Researcher: The target is a MerR family transcriptional regulator from Bacillales.

Target sequence: MYTIRQVAELTGFSPDTLRYYEKIGLLKSPQRSSGGVRTYSDDDVHLVTSLNCLKKTGLSLEDIKEFIQEGQCFENHSSIWDLNDIETLSGRSKILSEHLNSLEKQRRELDNIIKQTKVKLDYYNDILNGTIKLEEAKEISK

Starting binder: STRLKILFEIYKRGLKKAKKKGDKMGIIDALFSLYNLKREAEENPDELSKEDMEELKRIIKEN

Co-folded model of the target and the binder:
């Protein structure tokens, strides 16, 4: 069992962030000790690290909540993939596929920004090293 | 114990528990977390012992 401070150290979230995620339903409420102190299990810590991993991909909190909630059932006593398992995987695949498409669009936008930034940087450096005189520089910076 | 060592033990226990229950989604989630742990350990080689790294690689390969 882990305290909120221990979970924060393990996962990189602040205790305030962990409380906020509990408040908005992104994380399940942990068990409380007899003194009312939050106590986190292995399963709780694993859920928090999964949330952190998903957040680092840039998914919205709404999409993360949907992703995590679809995989909350931990008791499946069948060795056979059932319809519920397939629906969970399909839902998660759709969320990730749509996110990947958005990320590819953002990557193309970022590539354009980097290109524009390099042009401006080269221009300033050319002025600084004397390659471009000030009068010529006005035509390029446009 | 390092942060990565503590997480490795948590994920190993989670994988064992999921396999015992036949929890297929739990197995998938544990293996994915172990895979991400491996990548983080490769970037921070002092955070996980050589012995634990070899065990981690074996678990991923066998599953």
């Amino acid at each position: 069992m882990y305290t909120i401070r221990q979970v924060a150290e393990l996962t990189g979230f602040s205790p305030d962030t962990l409380r906020y995620y509990e408040k908005i339903g992104l994380l399940k409420s942990p068990q409380r000790s007899s003194g009312g102190v939050r106590t986190y299990s292995d399963d709780d810590v694993h859920l928090v690290t999964s949330l952190n991993c998903l957040k680092k991909t840039g998914l919205s909190l709404e999409d993360i909540k949907e992703f995590i909630q679809e995989g909350q059932c931990f008791e499946n006593h069948s060795s056979i993939w059932d319809l519920n398992d397939i629906e969970t995987l399909s839902g998660r695949s759709k969320i990730l596929s749509e996110h990947l498409n958005s990320l590819e669009k953002q990557r193309r936008e970022l590539d354009n920004i980097i290109k524009q930034t390099k042009v401006k940087l080269d221009y300033y450096n050319d002025i600084l090293n004397g390659t471009i005189k000030l009068e010529e520089a006005k035509e390029i910076s446009k | 114990s390092t942060r990565l060592k503590i997480l490795f033990e948590i994920y190993k226990r989670g994988l064992k528990k999921a396999k015992k229950k036949g929890d297929k989604m739990g197995i998938i989630d544990a293996l994915f977390s172990l895979y991400n742990l491996k990548r983080e350990a490769e970037e921070n080689p002092d955070e996980l012992s050589k012995e634990d790294m070899e065990e981690l690689k074996r678990i991923i390969k066998e599953n």

Modeller: Every structure and outcome here comes from computational prediction, with nothing measured in an experiment.

Researcher: What does I28->M do in the binder's second helix?

Modeller: It is predicted to be harmless, scoring about level with the start, which remains the current lead. Isoleucine rests against target W81, and the longer methionine also reaches target L89. That extra reach brings no clear benefit.

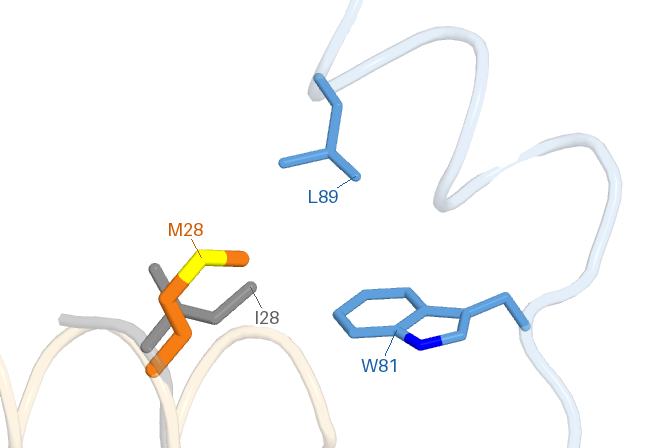
Binder swap I28->M beside target W81 and L89, with the old side chain gray, the new one orange and target residues blue. Throughout, dashed lines are the polar contacts of just the one model drawn; some don't hold up in repeat predictions, and the text doesn't count them.

Researcher: What about Y11->H in the first helix with D29->G in the second?

Modeller: This mutant scores below the current lead. Histidine still touches target T49 but loses tyrosine's hydrogen bond to it and its contact with target H46. Glycine removes the salt bridge to target R92 and may also loosen the helix. Either swap could be responsible.

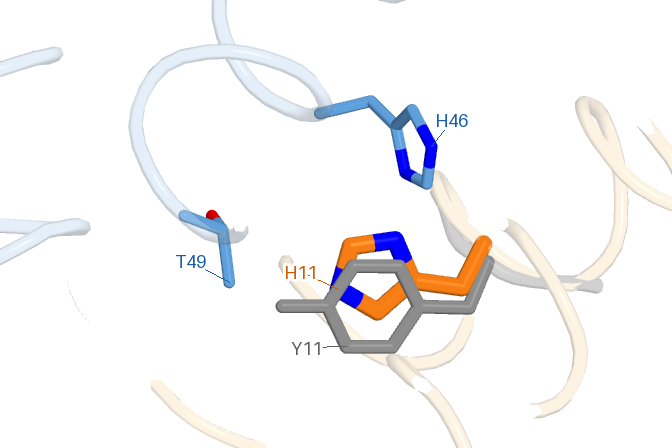
Binder swap Y11->H with target H46 and T49.

Researcher: How does A30->R fare, in the second helix?

Modeller: It is predicted to be helpful and joins the current lead. Alanine only grazes target H46. Arginine lies against that ring, hydrogen-bonds to it and forms a salt bridge with target D43. Its length and positive charge probably let it use a site beyond alanine's reach.

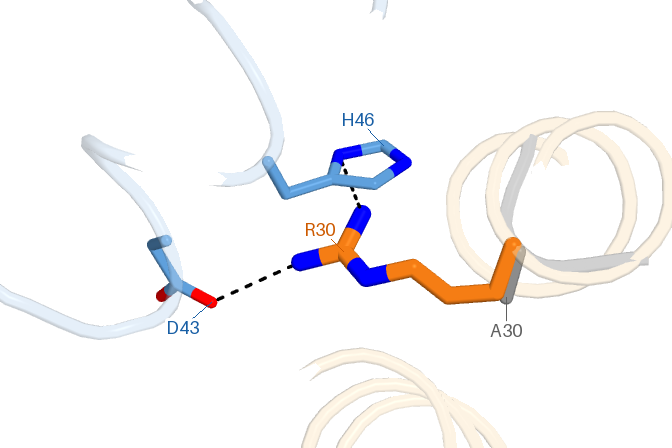
Binder swap A30->R with target D43 and H46.

Researcher: And K17->R in the first helix, together with R30->A?

Modeller: The pair is predicted to be harmful. Binder R17 bridges to target D42 as well as lysine's partner, D43, but A30 gives up the bonds to target D43 and H46. Undoing the previous gain is the likely cost, and the added bridge apparently cannot cover it.

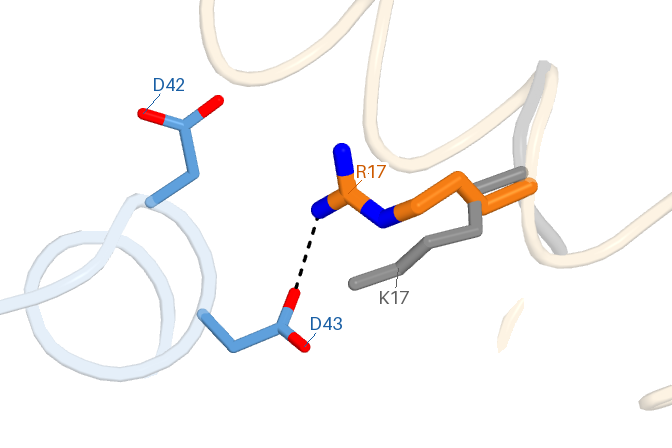
Binder swap K17->R near target D42 and D43.

Researcher: What happens with R3->L and K21->N, at opposite ends of the first helix?

Modeller: They score below the current lead. Leucine keeps touching target L10, but its side chain cannot donate arginine's hydrogen bond to that residue's backbone. Binder K21 only brushes target N76 and H77, and asparagine has no stable contact. I suspect the lost hydrogen bond, though the swaps are not separated.

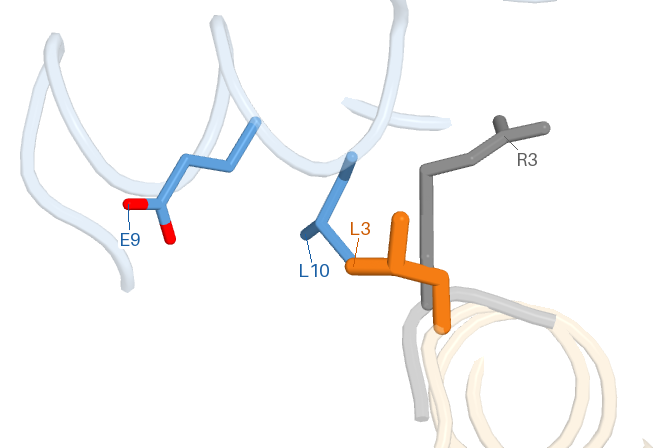
Binder swap R3->L beside target E9 and L10.

Researcher: Suppose we combine Y11->F with M25->I in the second helix?

Modeller: That mutant scores above the current lead and replaces it. Phenylalanine stays against target H46 and T49, without tyrosine's hydrogen bond to T49. Isoleucine keeps methionine's contacts with target T88 and L89 while trading R92 for D85. Binder K21 also gains contact with target E75. A snugger nonpolar fit is plausible, but neither swap can take the credit alone.

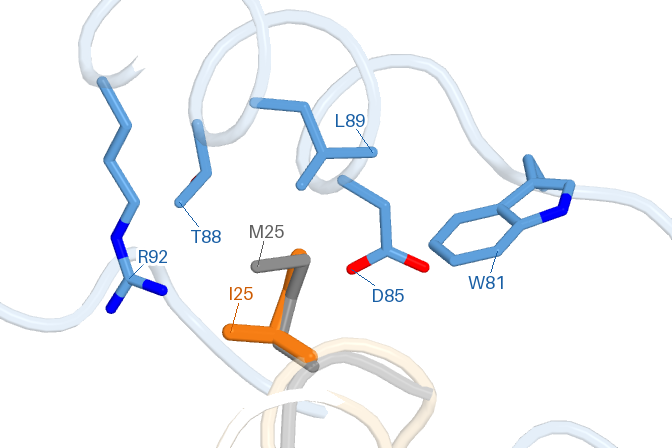
Binder swap M25->I among target W81, D85, T88, L89 and R92.

Researcher: How about L7->Q and R13->F, both in the first helix?

Modeller: Together they are predicted to be very harmful. Glutamine exchanges leucine's nonpolar contact with target L10 for a hydrogen bond to its backbone, while binder R3 loses its own bond there. Phenylalanine hardly reaches target D42, forfeiting arginine's salt bridge to it and hydrogen bond to target Y2. Both sites seem to lose chemistry that suits them.

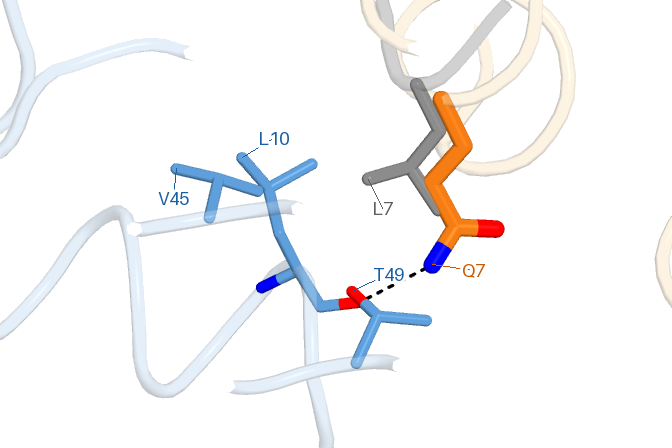
Binder swap L7->Q with target L10, V45 and T49.

Researcher: What do G14->S in the first helix and I28->L in the second give?

Modeller: They are predicted to be helpful, and both enter the current lead. Glycine has no lasting contact, whereas serine hydrogen-bonds to target D43 and may also steady the helix. Leucine meets target W81 as isoleucine does. Nearby, binder R13 settles against target D42, while binder R30 loses its hydrogen bond to target H46. Serine offers the more visible explanation, but the gain belongs to the pair.

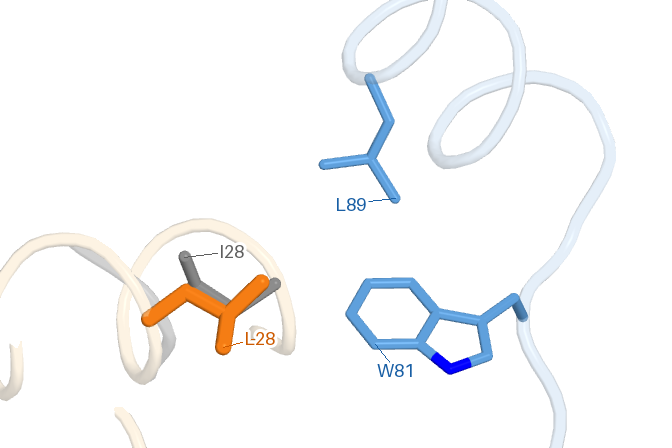
Binder swap I28->L beside target W81 and L89.

Researcher: And L7->H with F11->Y?

Modeller: This scores below the current lead. Histidine touches target L10 and hydrogen-bonds to its backbone, while tyrosine keeps phenylalanine's contact with target H46 but loses T49. The backbone hydrogen bond between binder D29 and target H46 also disappears. Added polarity may fit this stretch poorly, even when it brings a new bond.

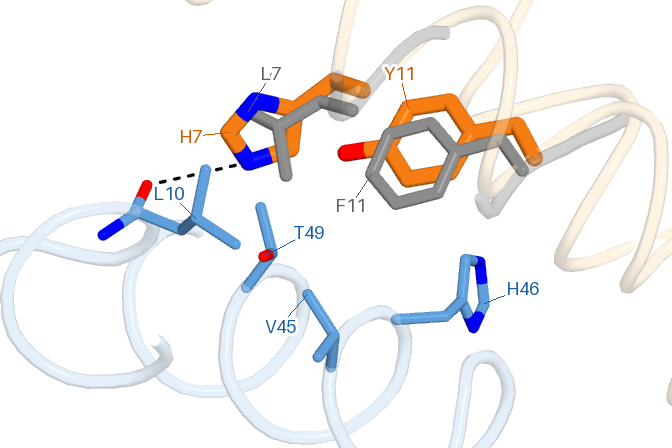
Binder swaps L7->H and F11->Y with target L10, V45, H46 and T49.

Researcher: What if the first helix takes I6->E and L7->D?

Modeller: The mutant scores far below the current lead. Both original side chains lean on target L10. Glutamate still does, but aspartate scarcely reaches it, and binder R3 loses its hydrogen bond to the target backbone. Carboxylates are costly to pull out of water, which probably makes them poor partners for a leucine.

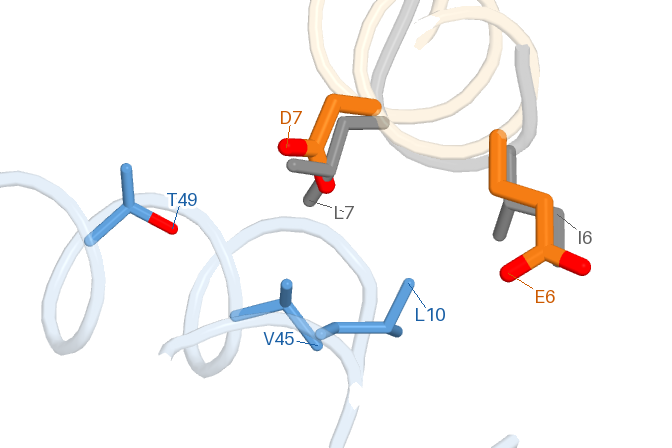
Binder swaps I6->E and L7->D near target L10, V45 and T49.

Researcher: How does S14->I do alongside R30->A?

Modeller: The combination is predicted to be harmful. Isoleucine touches target D42, D43 and H46 but lacks serine's hydrogen bond to D43. Alanine drops the salt bridge to that same aspartate and most contact with target H46. Nonpolar bulk seems a poor substitute for polar partners at this acidic patch.

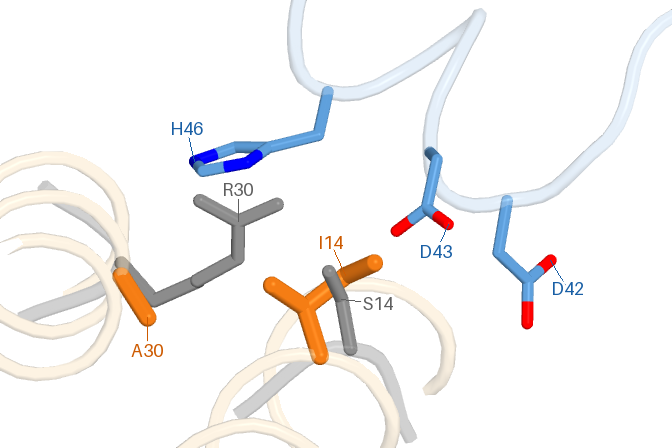
Binder swaps S14->I and R30->A with target D42, D43 and H46.

Researcher: What about R3->F paired with L7->D?

Modeller: That is predicted to be very harmful. Phenylalanine preserves contact with target L10 without arginine's hydrogen bond, and aspartate again nearly loses the contact leucine makes there. Both mutants carrying binder D7 fall steeply, which casts suspicion on it, although neither isolates it.

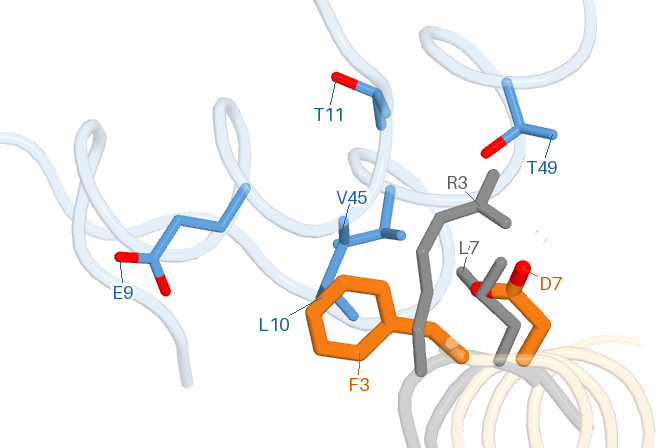
Binder swaps R3->F and L7->D among target E9, L10, T11, V45 and T49.

Researcher: And I10->V with K17->H, both in the first helix?

Modeller: They are predicted to be harmless, with no clear gain, so the current lead stays. Valine keeps isoleucine's contacts with target Y2, D42 and V45. Histidine loses lysine's salt bridge to target D43, perhaps cheaply because binder S14 and R30 still engage that residue.

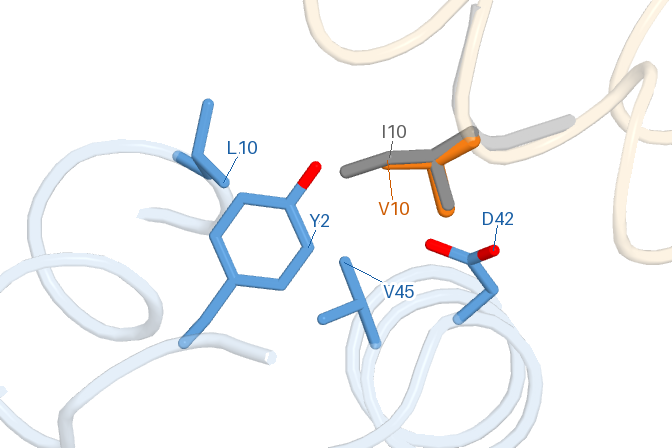
Binder swap I10->V with target Y2, L10, D42 and V45.

Researcher: What comes of R3->T and F11->D?

Modeller: They score far below the current lead. Threonine touches target L10 without bonding to its backbone. Aspartate loses phenylalanine's contact with target T49 and only skims H46. The damage spreads: binder L7 leaves target L10, and binder D29 and S33 lose their hydrogen bonds to target H46. The ring at binder position 11 may help seat both helices.

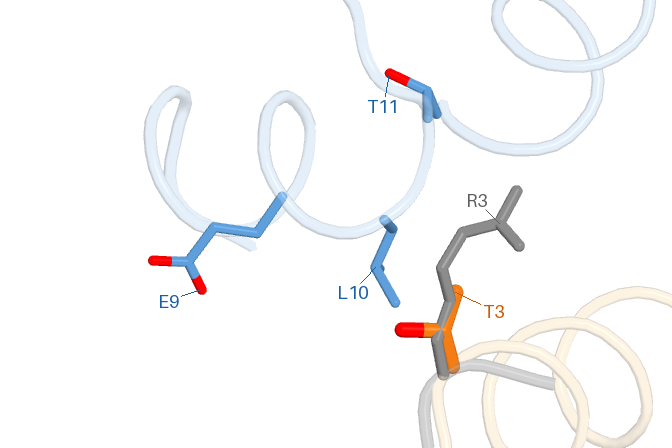
Binder swap R3->T beside target E9, L10 and T11.

Researcher: At the same positions, what about R3->E and F11->I?

Modeller: This mutant is predicted to be harmful. Glutamate stays against target L10 but loses arginine's hydrogen bond, and it puts negative charge near target E9. Isoleucine retains contact with target H46 but misses T49, so being nonpolar may not suffice without phenylalanine's reach. Each swap's share is unclear.

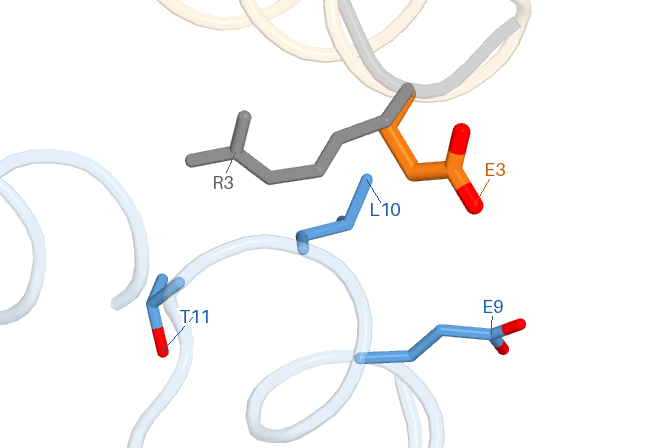
Binder swap R3->E with target E9, L10 and T11.

Researcher: What does D29->L do alone, in the second helix?

Modeller: It scores far below the current lead. The backbone hydrogen bond with target H46 survives, but the salt bridge to target R92 becomes simple contact, and binder I25 loses touch with target D85. Since this is a single swap, it is good evidence that the charge pairing matters in the prediction.

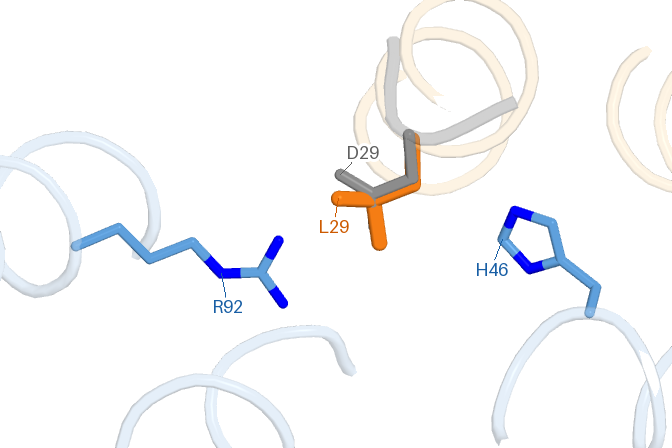
Binder swap D29->L near target H46 and R92.

Researcher: And I10->V by itself?

Modeller: It scores about the same as the current lead, which keeps isoleucine. Either side chain nestles against target Y2, D42 and V45, so isoleucine's extra carbon appears dispensable. This also suggests that valine hides no sizeable effect of K17->H in the earlier pair.

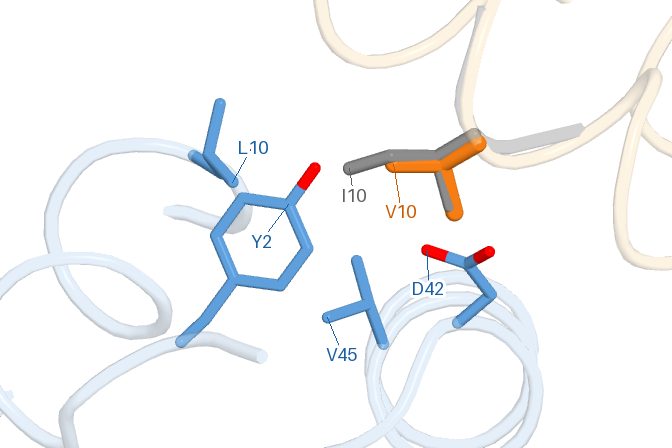
Binder swap I10->V among target Y2, L10, D42 and V45.

Researcher: How does R3->Y fare alone?

Modeller: It is predicted to be harmful. Arginine lies along target L10 and hydrogen-bonds to its backbone, while tyrosine makes only glancing contact. Every replacement at binder position 3 loses that bond, suggesting that a long, flexible donor suits the site.

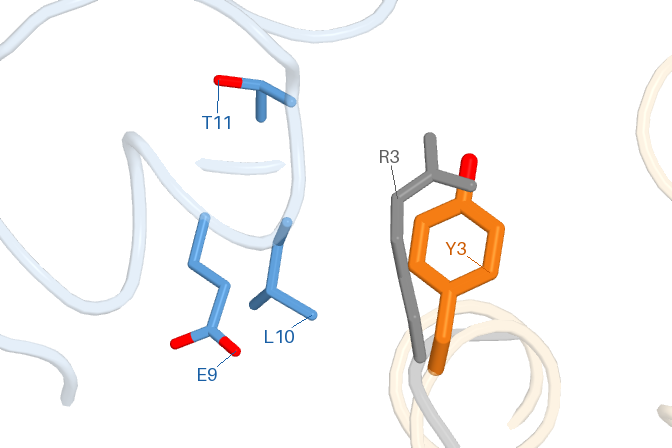
Binder swap R3->Y beside target E9, L10 and T11.

Researcher: What about I10->P with L28->I?

Modeller: The pair scores below the current lead. Proline keeps isoleucine's contacts with target Y2 and D42 but loses V45, and it lacks the backbone hydrogen a regular helix needs. Binder position 28 touches target W81 either way, making proline the likelier cause.

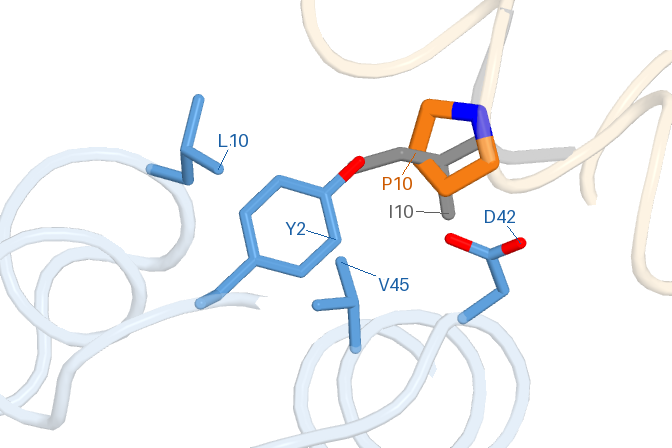
Binder swap I10->P with target Y2, L10, D42 and V45.

Researcher: Which design comes out best overall?

Modeller: The one carrying Y11->F, G14->S, M25->I, I28->L and A30->R. It scores far above the start, and its interface is predicted with confidence.

Final binder: STRLKILFEIFKRSLKKAKKKGDKIGILDRLFSLYNLKREAEENPDELSKEDMEELKRIIKEN

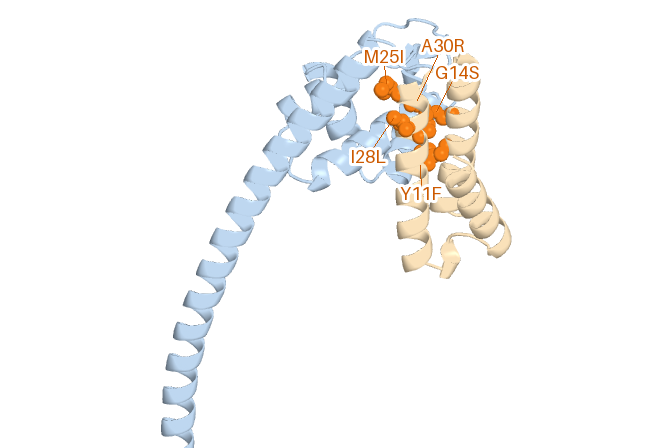
The whole final complex, with the target pale blue, the binder pale orange and side chains that differ from the start as orange spheres.

Researcher: So what does this target want from a binder?

Modeller: The predictions favor two helices that combine nonpolar contact with well-placed charges. On the first, binder I6 and L7 cover target L10, isoleucine or valine at binder position 10 meets target Y2, D42 and V45, and binder F11 spans target H46 and T49. Binder R3 adds a hydrogen bond to the backbone of target L10.

Around the target's acidic D42 and D43, they favor positive charges and hydrogen-bond donors: binder R13, S14 and R30, with the clearest evidence for R30. Binder K17 looks more dispensable.

On the second helix, they favor an acid, binder D29, opposite target R92. Binder I25 fits against target D85, T88 and L89, and binder position 28 accepts several nonpolar side chains beside target W81. Binder K24 holds the target loop from S78 to W81 and binder S33 bonds to target H46, though no swap tests either.

The predictions argue against replacing binder R3, D29 or R30. On the evidence of paired swaps, they also disfavor losing R13, polar or especially acidic side chains at binder positions 7 and 11, and proline within the first helix.